# An antibody Fv against a Chloroflexota GYD domain-containing protein

Target, a GYD domain-containing protein from Chloroflexota (residues unprefixed): MTTYISFLSFTEQGIKTIKDLPARIAAGRQAFEGNGGKLLNYHLTLGSQDAVVVYEFPDDETAARMALAQAGIGNLRATAMRAFTEAEIPGILNGMP

Starting Fv (heavy chain H: and light chain L:, each numbered sequentially): VH: DVQLQESGPSLVKPSQTLSLTCSVTGDSITSRLWSWIRKFPGNRLEYMGFVDQNGYTYYNPSLKSRISITRDTSKNQYYLDLNSVTTEDTATYYCANTGRGYWGQGTLVTVSA VL: DIVLTQSPATLSVTPGNSVSLSCRASQSVFFGLHWYQQKSHESPRLLIKYASRSLSGIPSRFSGSGSGTDFTLSINSVETEDFGMYFCQQANDALTTFGGGTKLEIK

In silico complex, binder last:
Amino acid sequence: MTTYISFLSFTEQGIKTIKDLPARIAAGRQAFEGNGGKLLNYHLTLGSQDAVVVYEFPDDETAARMALAQAGIGNLRATAMRAFTEAEIPGILNGMP
Amino acid sequence: DVQLQESGPSLVKPSQTLSLTCSVTGDSITSRLWSWIRKFPGNRLEYMGFVDQNGYTYYNPSLKSRISITRDTSKNQYYLDLNSVTTEDTATYYCANTGRGYWGQGTLVTVSA
Amino acid sequence: DIVLTQSPATLSVTPGNSVSLSCRASQSVFFGLHWYQQKSHESPRLLIKYASRSLSGIPSRFSGSGSGTDFTLSINSVETEDFGMYFCQQANDALTTFGGGTKLEIK
């Protein structure tokens, strides 16, 4: 399983219908599960981003496909990052020359 | 294996409340989103609503004033209540998690005097 | 609501022949379109998710294609066990909707 973090910005459409946000999170969680993924954390945020999400998928292609599908609904834009968990850090460092 | 089983009355009189139970085995009711779906005579499917992992409920706007979906986590069950039924509510009712393709066997509920 | 229109309503086929079933959405669902089979007295069975992705255990004669508003389920060399109802479903938002179904029957 590969971990990702996305910063979300709500579109004009997404903000105008923001009261639907709990339903959107539920639908997105189900879509992630149906594709072998998992939504780990969702945080509505203050400041430069509207939300931050942490999630898993088996690989980058699956994560990219799901990110495009979510953005295609038109309620958000996302900047995704491949993330390494704290538990993965020793293995990365052990490979250093 | 995850299994879903609907239970409840097969006959309900007009103006009464239709109440159904879905029993879930092989998974925790708090780990997934669970839905109610019905199939009318003539094979039309209608999504009724869901309860999610956090207990948030969503209802089809066409049913919003009449529907309630609840759960009992200690029994690993979730429930459908549909108020003020008419003969147009005669259908086979399914509990489901459609994202995973999990469906109960369905229960036919007939609404008639 | 996103309306899904399936055609034809009934499709008669001789076993061994191939068929295509159509589903059209009233607005773009991108590739978030799923296909179910339902035989008499059985629960719906998920065949294809996200337009073209087969579930484990689904015979290879079933395949899906399309994106946006126009989707097709293809069944190569129909077998007698394939007769029944076929539904498309979209679940891109909280409100899931289903098509009206196509009945696949023996010619």

All structures and binding effects here were computed, and only experiments could confirm them.

## The light chain and the Gln30 contact

Round 1 combined H:G99A, L:G32Y and L:N92I. H:Gly99 in CDR-H3 had grazed Gln30 and Gly34, L:Gly32 in CDR-L1 had no steady contact, and L:Asn92 in CDR-L3 lay against Ile73. Carrying all three, the binder was predicted to attach more firmly, and it became the incumbent. H:Ala99 met Gln30, L:Ile92 stayed on Ile73, and L:Tyr32 covered Ala69 and Ile73 while hydrogen bonding to Gln70. Burying more nonpolar surface probably helped, though no single substitution could be credited.

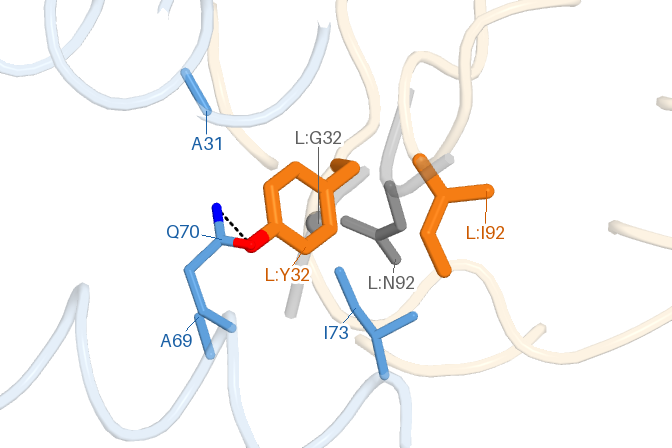
L:G32Y and L:N92I beside Ala31, Ala69, Gln70 and Ile73, with old side chains gray, new ones orange and target residues blue. The close-ups each come from a single predicted structure, whose polar contacts are dashed; the text goes by what most predictions agree on, which may be fewer bonds.

Round 2 tried L:R53Y in CDR-L2, where the arginine sat near the like charge of Arg65. The substitution sharply reduced predicted affinity. The variant had no reliable pose, so contacts could not explain the drop; a rigid ring may have fitted poorly here.

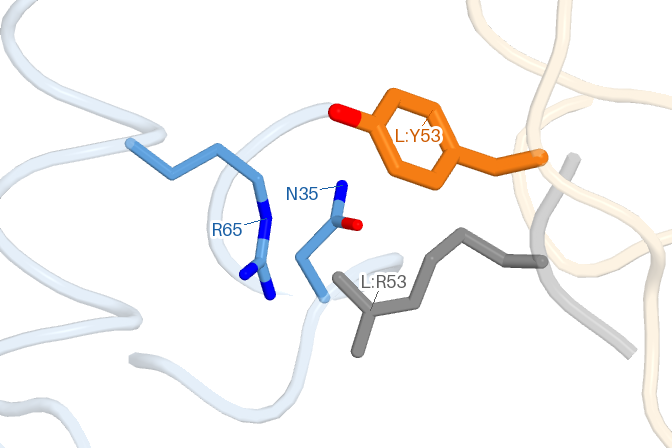
L:R53Y near Asn35 and Arg65.

Round 3 made L:Y50R, replacing a CDR-L2 ring that rested on Ala31, Gly34 and Asn35. Against the incumbent, it likely lost on binding in the model. The arginine hydrogen bonded to Asn35 but left Ala31 and Gly34, and heavy-chain salt bridges rearranged. A flat ring probably covered these small residues better than a flexible, charged chain.

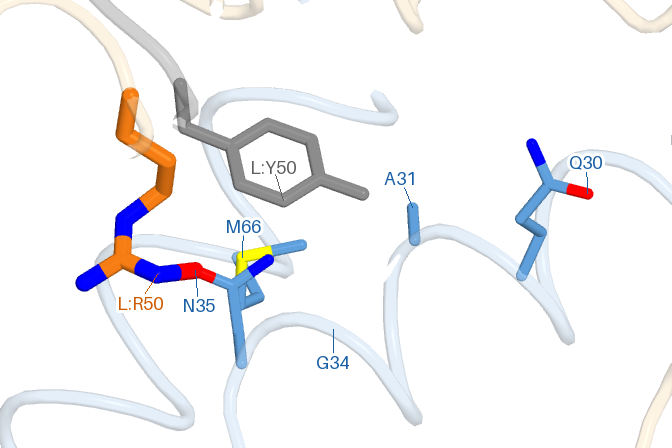
L:Y50R with Gln30, Ala31, Gly34, Asn35 and Met66.

Round 4 tested L:Y32I, at the tyrosine contacting Ala69, Gln70 and Ile73. The variant's computed affinity roughly matched the incumbent's, and the tyrosine stayed. Isoleucine kept only Ala69, while L:Phe31 gained contact with Arg65. The Gln70 hydrogen bond therefore seemed dispensable.

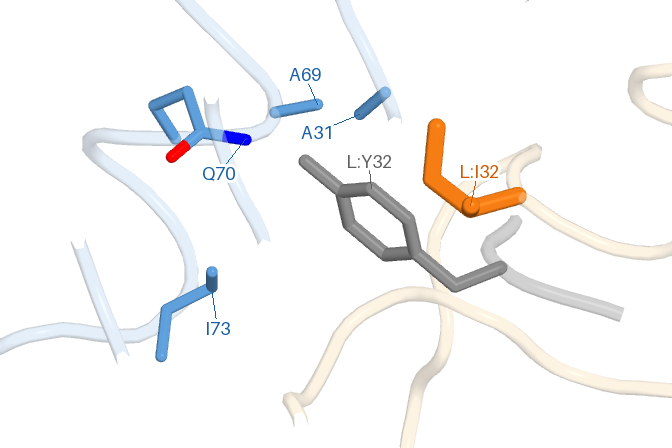
L:Y32I with Ala31, Ala69, Gln70 and Ile73.

Round 5 joined H:F50I, L:Y32F and L:Y50W. H:Phe50 in CDR-H2 lay on Ala26, L:Tyr32 on Ala69, Gln70 and Ile73, and L:Tyr50 on Ala31, Gly34 and Asn35. The predicted binding outcome was a loss. H:Ile50 touched Gln30 instead of Ala26, L:Phe32 lacked the Gln70 bond, and L:Trp50 bonded to Asn35 but left Gly34. Poorer coverage of Ala26 or Gly34 may have contributed, but the effects could not be separated.

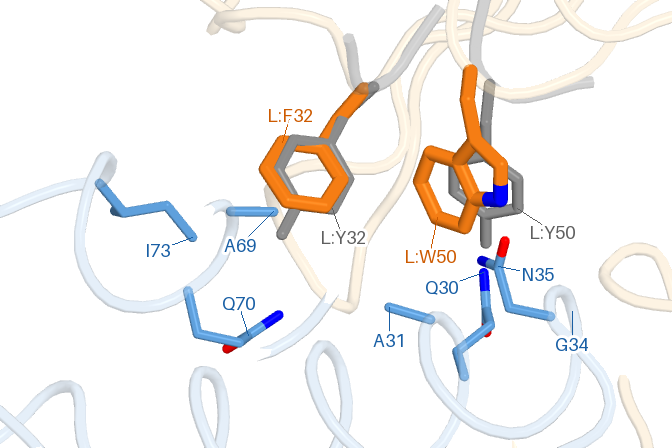
L:Y32F and L:Y50W among Gln30, Ala31, Gly34, Asn35, Ala69, Gln70 and Ile73.

## The heavy chain around Gln30 and Glu33

Round 6 introduced H:A99E, where the alanine touched Gln30. With glutamate, the binder was expected to attach about as firmly, so alanine remained. The Gln30 contact persisted, while the salt bridge from H:Arg32 to Glu33 disappeared, suggesting that this bridge contributed little.

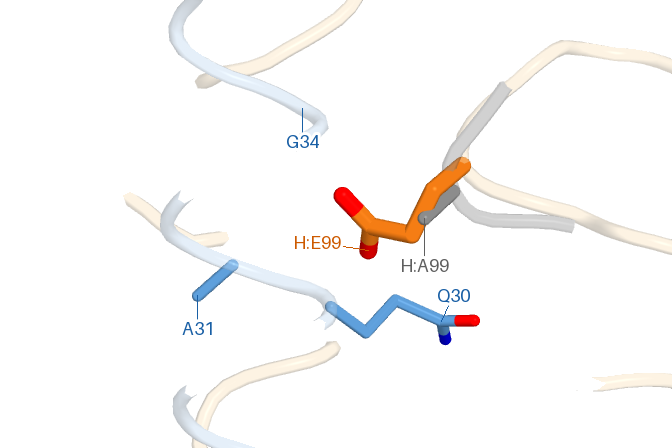
H:A99E beside Gln30, Ala31 and Gly34.

Round 7 made H:S31N in CDR-H1, at a serine that only brushed Glu33. The substitution was essentially neutral for predicted affinity and was not kept. Asparagine found no steady partner, as might be expected at the rim of an interface.

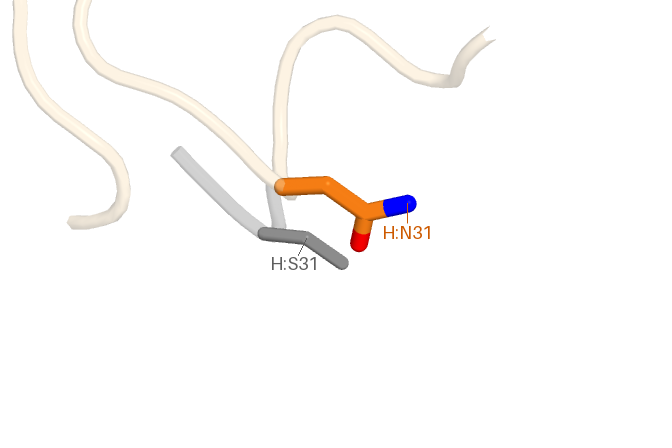
H:S31N, with no target residue close enough to draw.

Round 8 replaced the same serine, at the fringe of Glu33, through H:S31H. It likely tied with the incumbent on modelled binding, and serine again stayed. Histidine scarcely reached Glu33, and a new salt bridge from H:Arg100 to that glutamate brought no evident benefit.

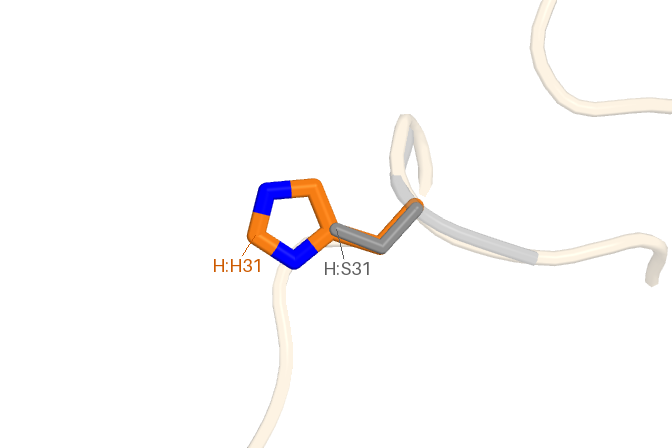
H:S31H, with no target residue within drawing range.

## CDR-L2, CDR-H2 and CDR-L1 against the target's helices

Round 9 applied L:R53Q to the arginine near Arg65. Predicted affinity increased, making this variant the incumbent. Glutamine hydrogen bonded to Asn35, while L:Phe31 picked up Arg65 and L:Tyr32 picked up Ala31. Relief of charge repulsion probably helped, but tyrosine had also removed the charge, so a slender, polar side chain seemed to matter too.

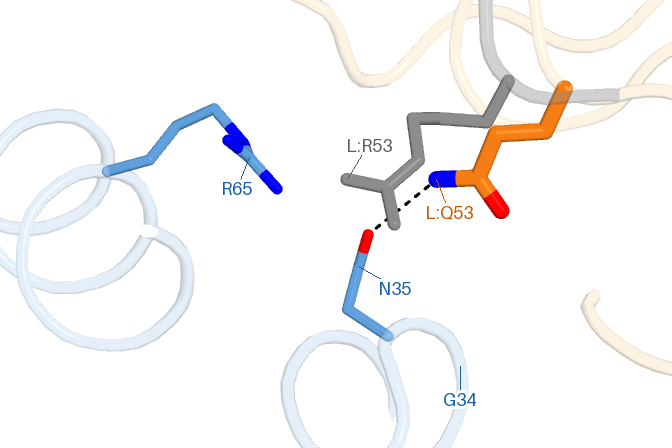
L:R53Q with Gly34, Asn35 and Arg65.

Round 10 tested H:F50Y, adding a hydroxyl to the ring lying on Ala26. The computed outcome was a large loss. No dependable pose emerged, leaving the cause uncertain. The hydroxyl may have lacked room or a hydrogen-bonding partner in a snug, nonpolar spot.

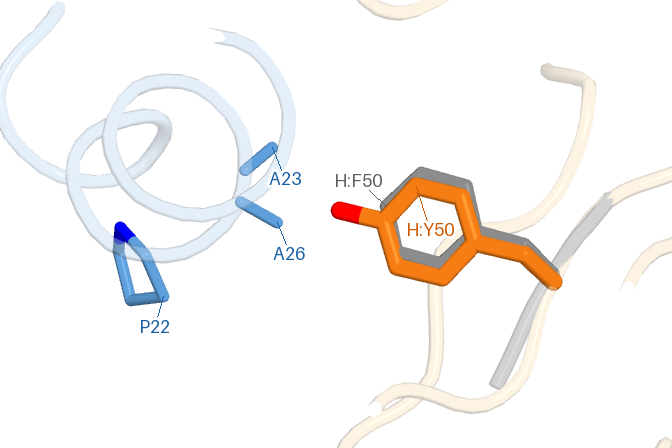
H:F50Y, laid onto the earlier design's pose, near Pro22, Ala23 and Ala26.

Round 11 made L:F30I in CDR-L1, where phenylalanine contacted Ala69 and Gly72. Carrying isoleucine, the binder was predicted to hold more firmly and took over as the incumbent. L:Ile30 kept those contacts and added Ile73, although H:Asp52 eased off Ala26. Its compact, branched shape probably fitted the helix surface better than the ring had.

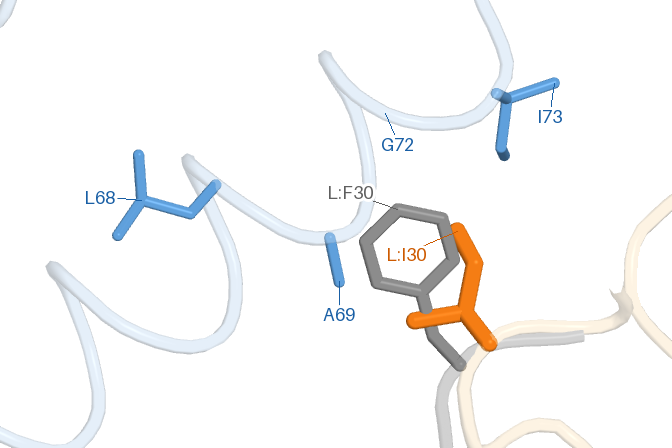
L:F30I against Leu68, Ala69, Gly72 and Ile73.

## The Gln30 and Ile73 patches

Round 12 combined H:I29V, H:L33Q and H:N97Y. In CDR-H1, H:Ile29 had no steady contact and H:Leu33 rested on Gln30, which H:Asn97 in CDR-H3 just grazed. Together the substitutions greatly reduced predicted affinity. H:Val29 stayed off the target, H:Gln33 kept Gln30, and H:Tyr97 hydrogen bonded to Glu33. These contacts did not account for the decline.

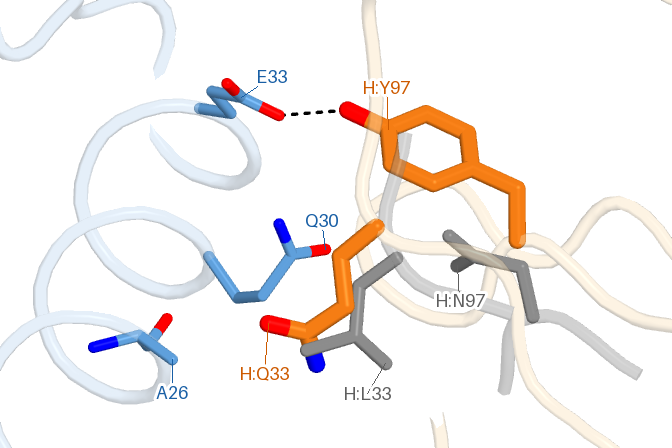
H:L33Q and H:N97Y with Ala26, Gln30 and Glu33.

Round 13 grouped H:L33Q and H:N97Y, both at residues meeting Gln30, with H:N54T, at a CDR-H2 asparagine that skimmed Arg29. Against the incumbent, the variant likely lost heavily on modelled binding. H:Thr54 still skimmed Arg29, H:Gln33 and H:Tyr97 behaved as before, and L:Ile30 left Ala69. Suspicion fell on the substitutions shared with round 12.

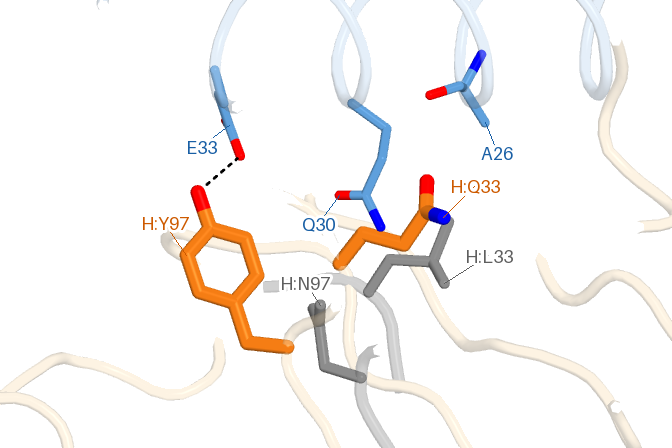
H:L33Q and H:N97Y in this variant, beside Ala26, Gln30 and Glu33.

Round 14 brought together L:Y32N, L:I92S and L:T96P. L:Tyr32 spanned Ala31, Ala69, Gln70 and Ile73, L:Ile92 lay on Ile73, and L:Thr96 had no steady contact. Computed affinity fell steeply. L:Asn32 retained only Ala69, bonding to its backbone, L:Ser92 hardly reached Ile73, and L:Ile30 lost Ala69 and Ile73. Stripping the nonpolar cover from Ile73 was a plausible cause, though L:Pro96, still off the target, could also have distorted CDR-L3.

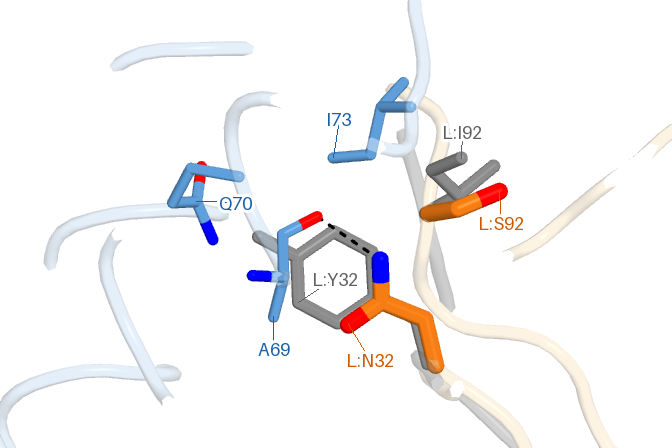
L:Y32N and L:I92S near Ala69, Gln70 and Ile73, with the old binder laid onto the new pose.

## CDR-H3

Round 15 tried H:R100N, at an arginine in glancing contact with Glu33. The predicted outcome was a wash, and arginine was retained. Asparagine touched Glu33 just as lightly, suggesting that the positive charge had done little.

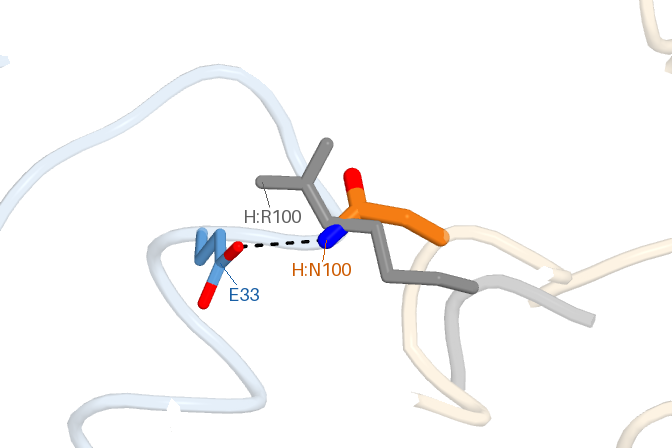
H:R100N near Glu33.

Round 16 tested H:N97Y alone, replacing the asparagine that grazed Gln30. With it, the binder was expected to attach far less firmly. Tyrosine again bonded to Glu33 and H:Arg100 reached that residue's backbone, but L:Ile30 lost Ala69. The bulky ring may have disturbed CDR-H3 or the seating of the Fv. This substitution could have sufficed for the losses in rounds 12 and 13, leaving its companions' effects unresolved.

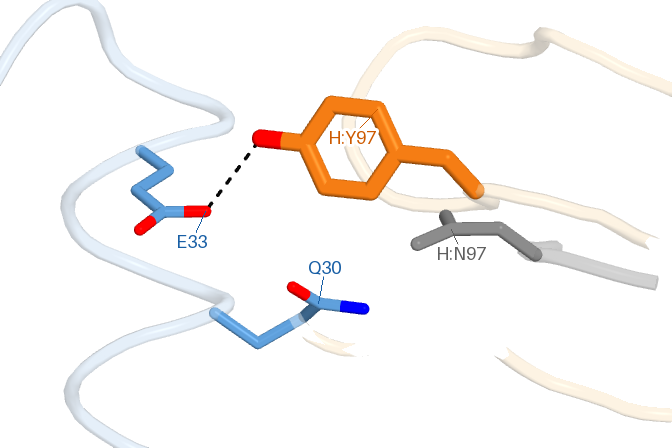
H:N97Y beside Gln30 and Glu33.

## CDR-H2 and the light-chain contacts

Round 17 combined H:D52G, H:N54G and L:Y50F. H:Asp52 brushed Ala26 and Arg29, H:Asn54 brushed Arg29, and L:Tyr50 rested on Gly34 and Asn35. The set strongly reduced predicted affinity. Neither glycine held a steady contact, whereas L:Phe50 kept the tyrosine's partners and added Ala31. The glycines may have loosened CDR-H2, but a role for the missing hydroxyl could not be excluded.

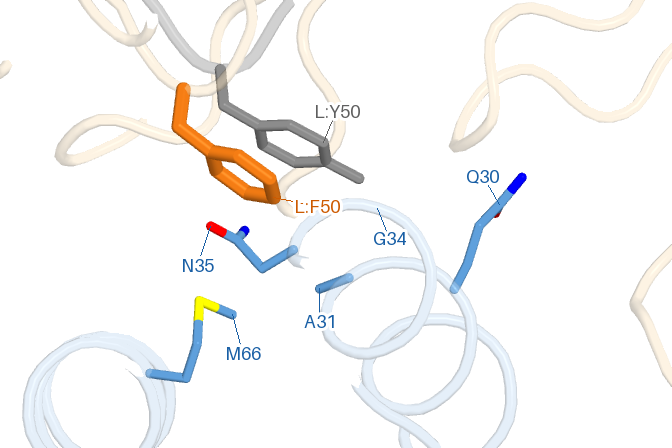
L:Y50F with Gln30, Ala31, Gly34, Asn35 and Met66.

Round 18 made L:I30L, at the isoleucine touching Ala69, Gly72 and Ile73. Against the incumbent, leucine likely lost on computed binding. It kept Gly72 and Ile73 but missed Ala69. With phenylalanine also inferior, isoleucine's branch close to the backbone appeared to give the best fit.

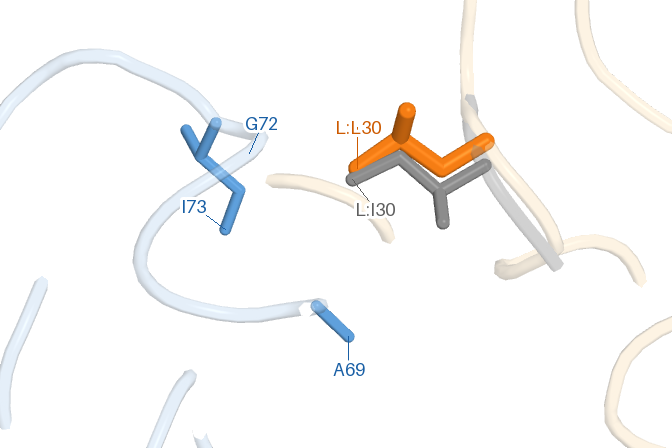
L:I30L against Ala69, Gly72 and Ile73.

## The whole interface

The best design was the incumbent from round 11, carrying H:G99A, L:F30I, L:G32Y, L:R53Q and L:N92I. It was predicted to bind far better than the starting Fv, with a confidently modelled interface.

Final sequence: VH: DVQLQESGPSLVKPSQTLSLTCSVTGDSITSRLWSWIRKFPGNRLEYMGFVDQNGYTYYNPSLKSRISITRDTSKNQYYLDLNSVTTEDTATYYCANTARGYWGQGTLVTVSA VL: DIVLTQSPATLSVTPGNSVSLSCRASQSVIFYLHWYQQKSHESPRLLIKYASQSLSGIPSRFSGSGSGTDFTLSINSVETEDFGMYFCQQAIDALTTFGGGTKLEIK

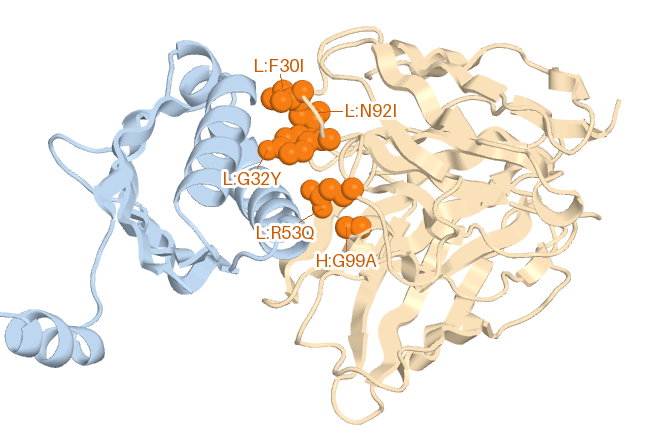
The final complex, with the target pale blue, the binder pale orange and side chains that differ from the start as orange spheres.

The predictions favored close nonpolar coverage of the target's helices. Around Ala69, Gly72 and Ile73, that meant isoleucine at L:30, a sizeable hydrophobic residue (tyrosine or isoleucine) at L:32, and L:Ile92, with L:Phe31 across Arg65, Met66 and Ala69. Gly34 and Asn35 suited the ring of L:Tyr50 and the neutral amide of L:Gln53, while framework L:Lys49 bonded to the Gly34 backbone. On the heavy-chain side, H:Phe50 covered Ala26, H:Leu33 met Gln30, and H:Tyr56 and H:Tyr58 joined L:Ala94 around Pro22 and Ala23.

The predictions disfavored arginine at L:50 or L:53, and tyrosine at L:53, H:50 or H:97. Small polar residues over Ile73 and glycines in CDR-H2 also fared badly, though only in combinations. H:31, H:99 and H:100 tolerated the alternatives tried, and extra polar contacts with Glu33 brought no evident predicted reward.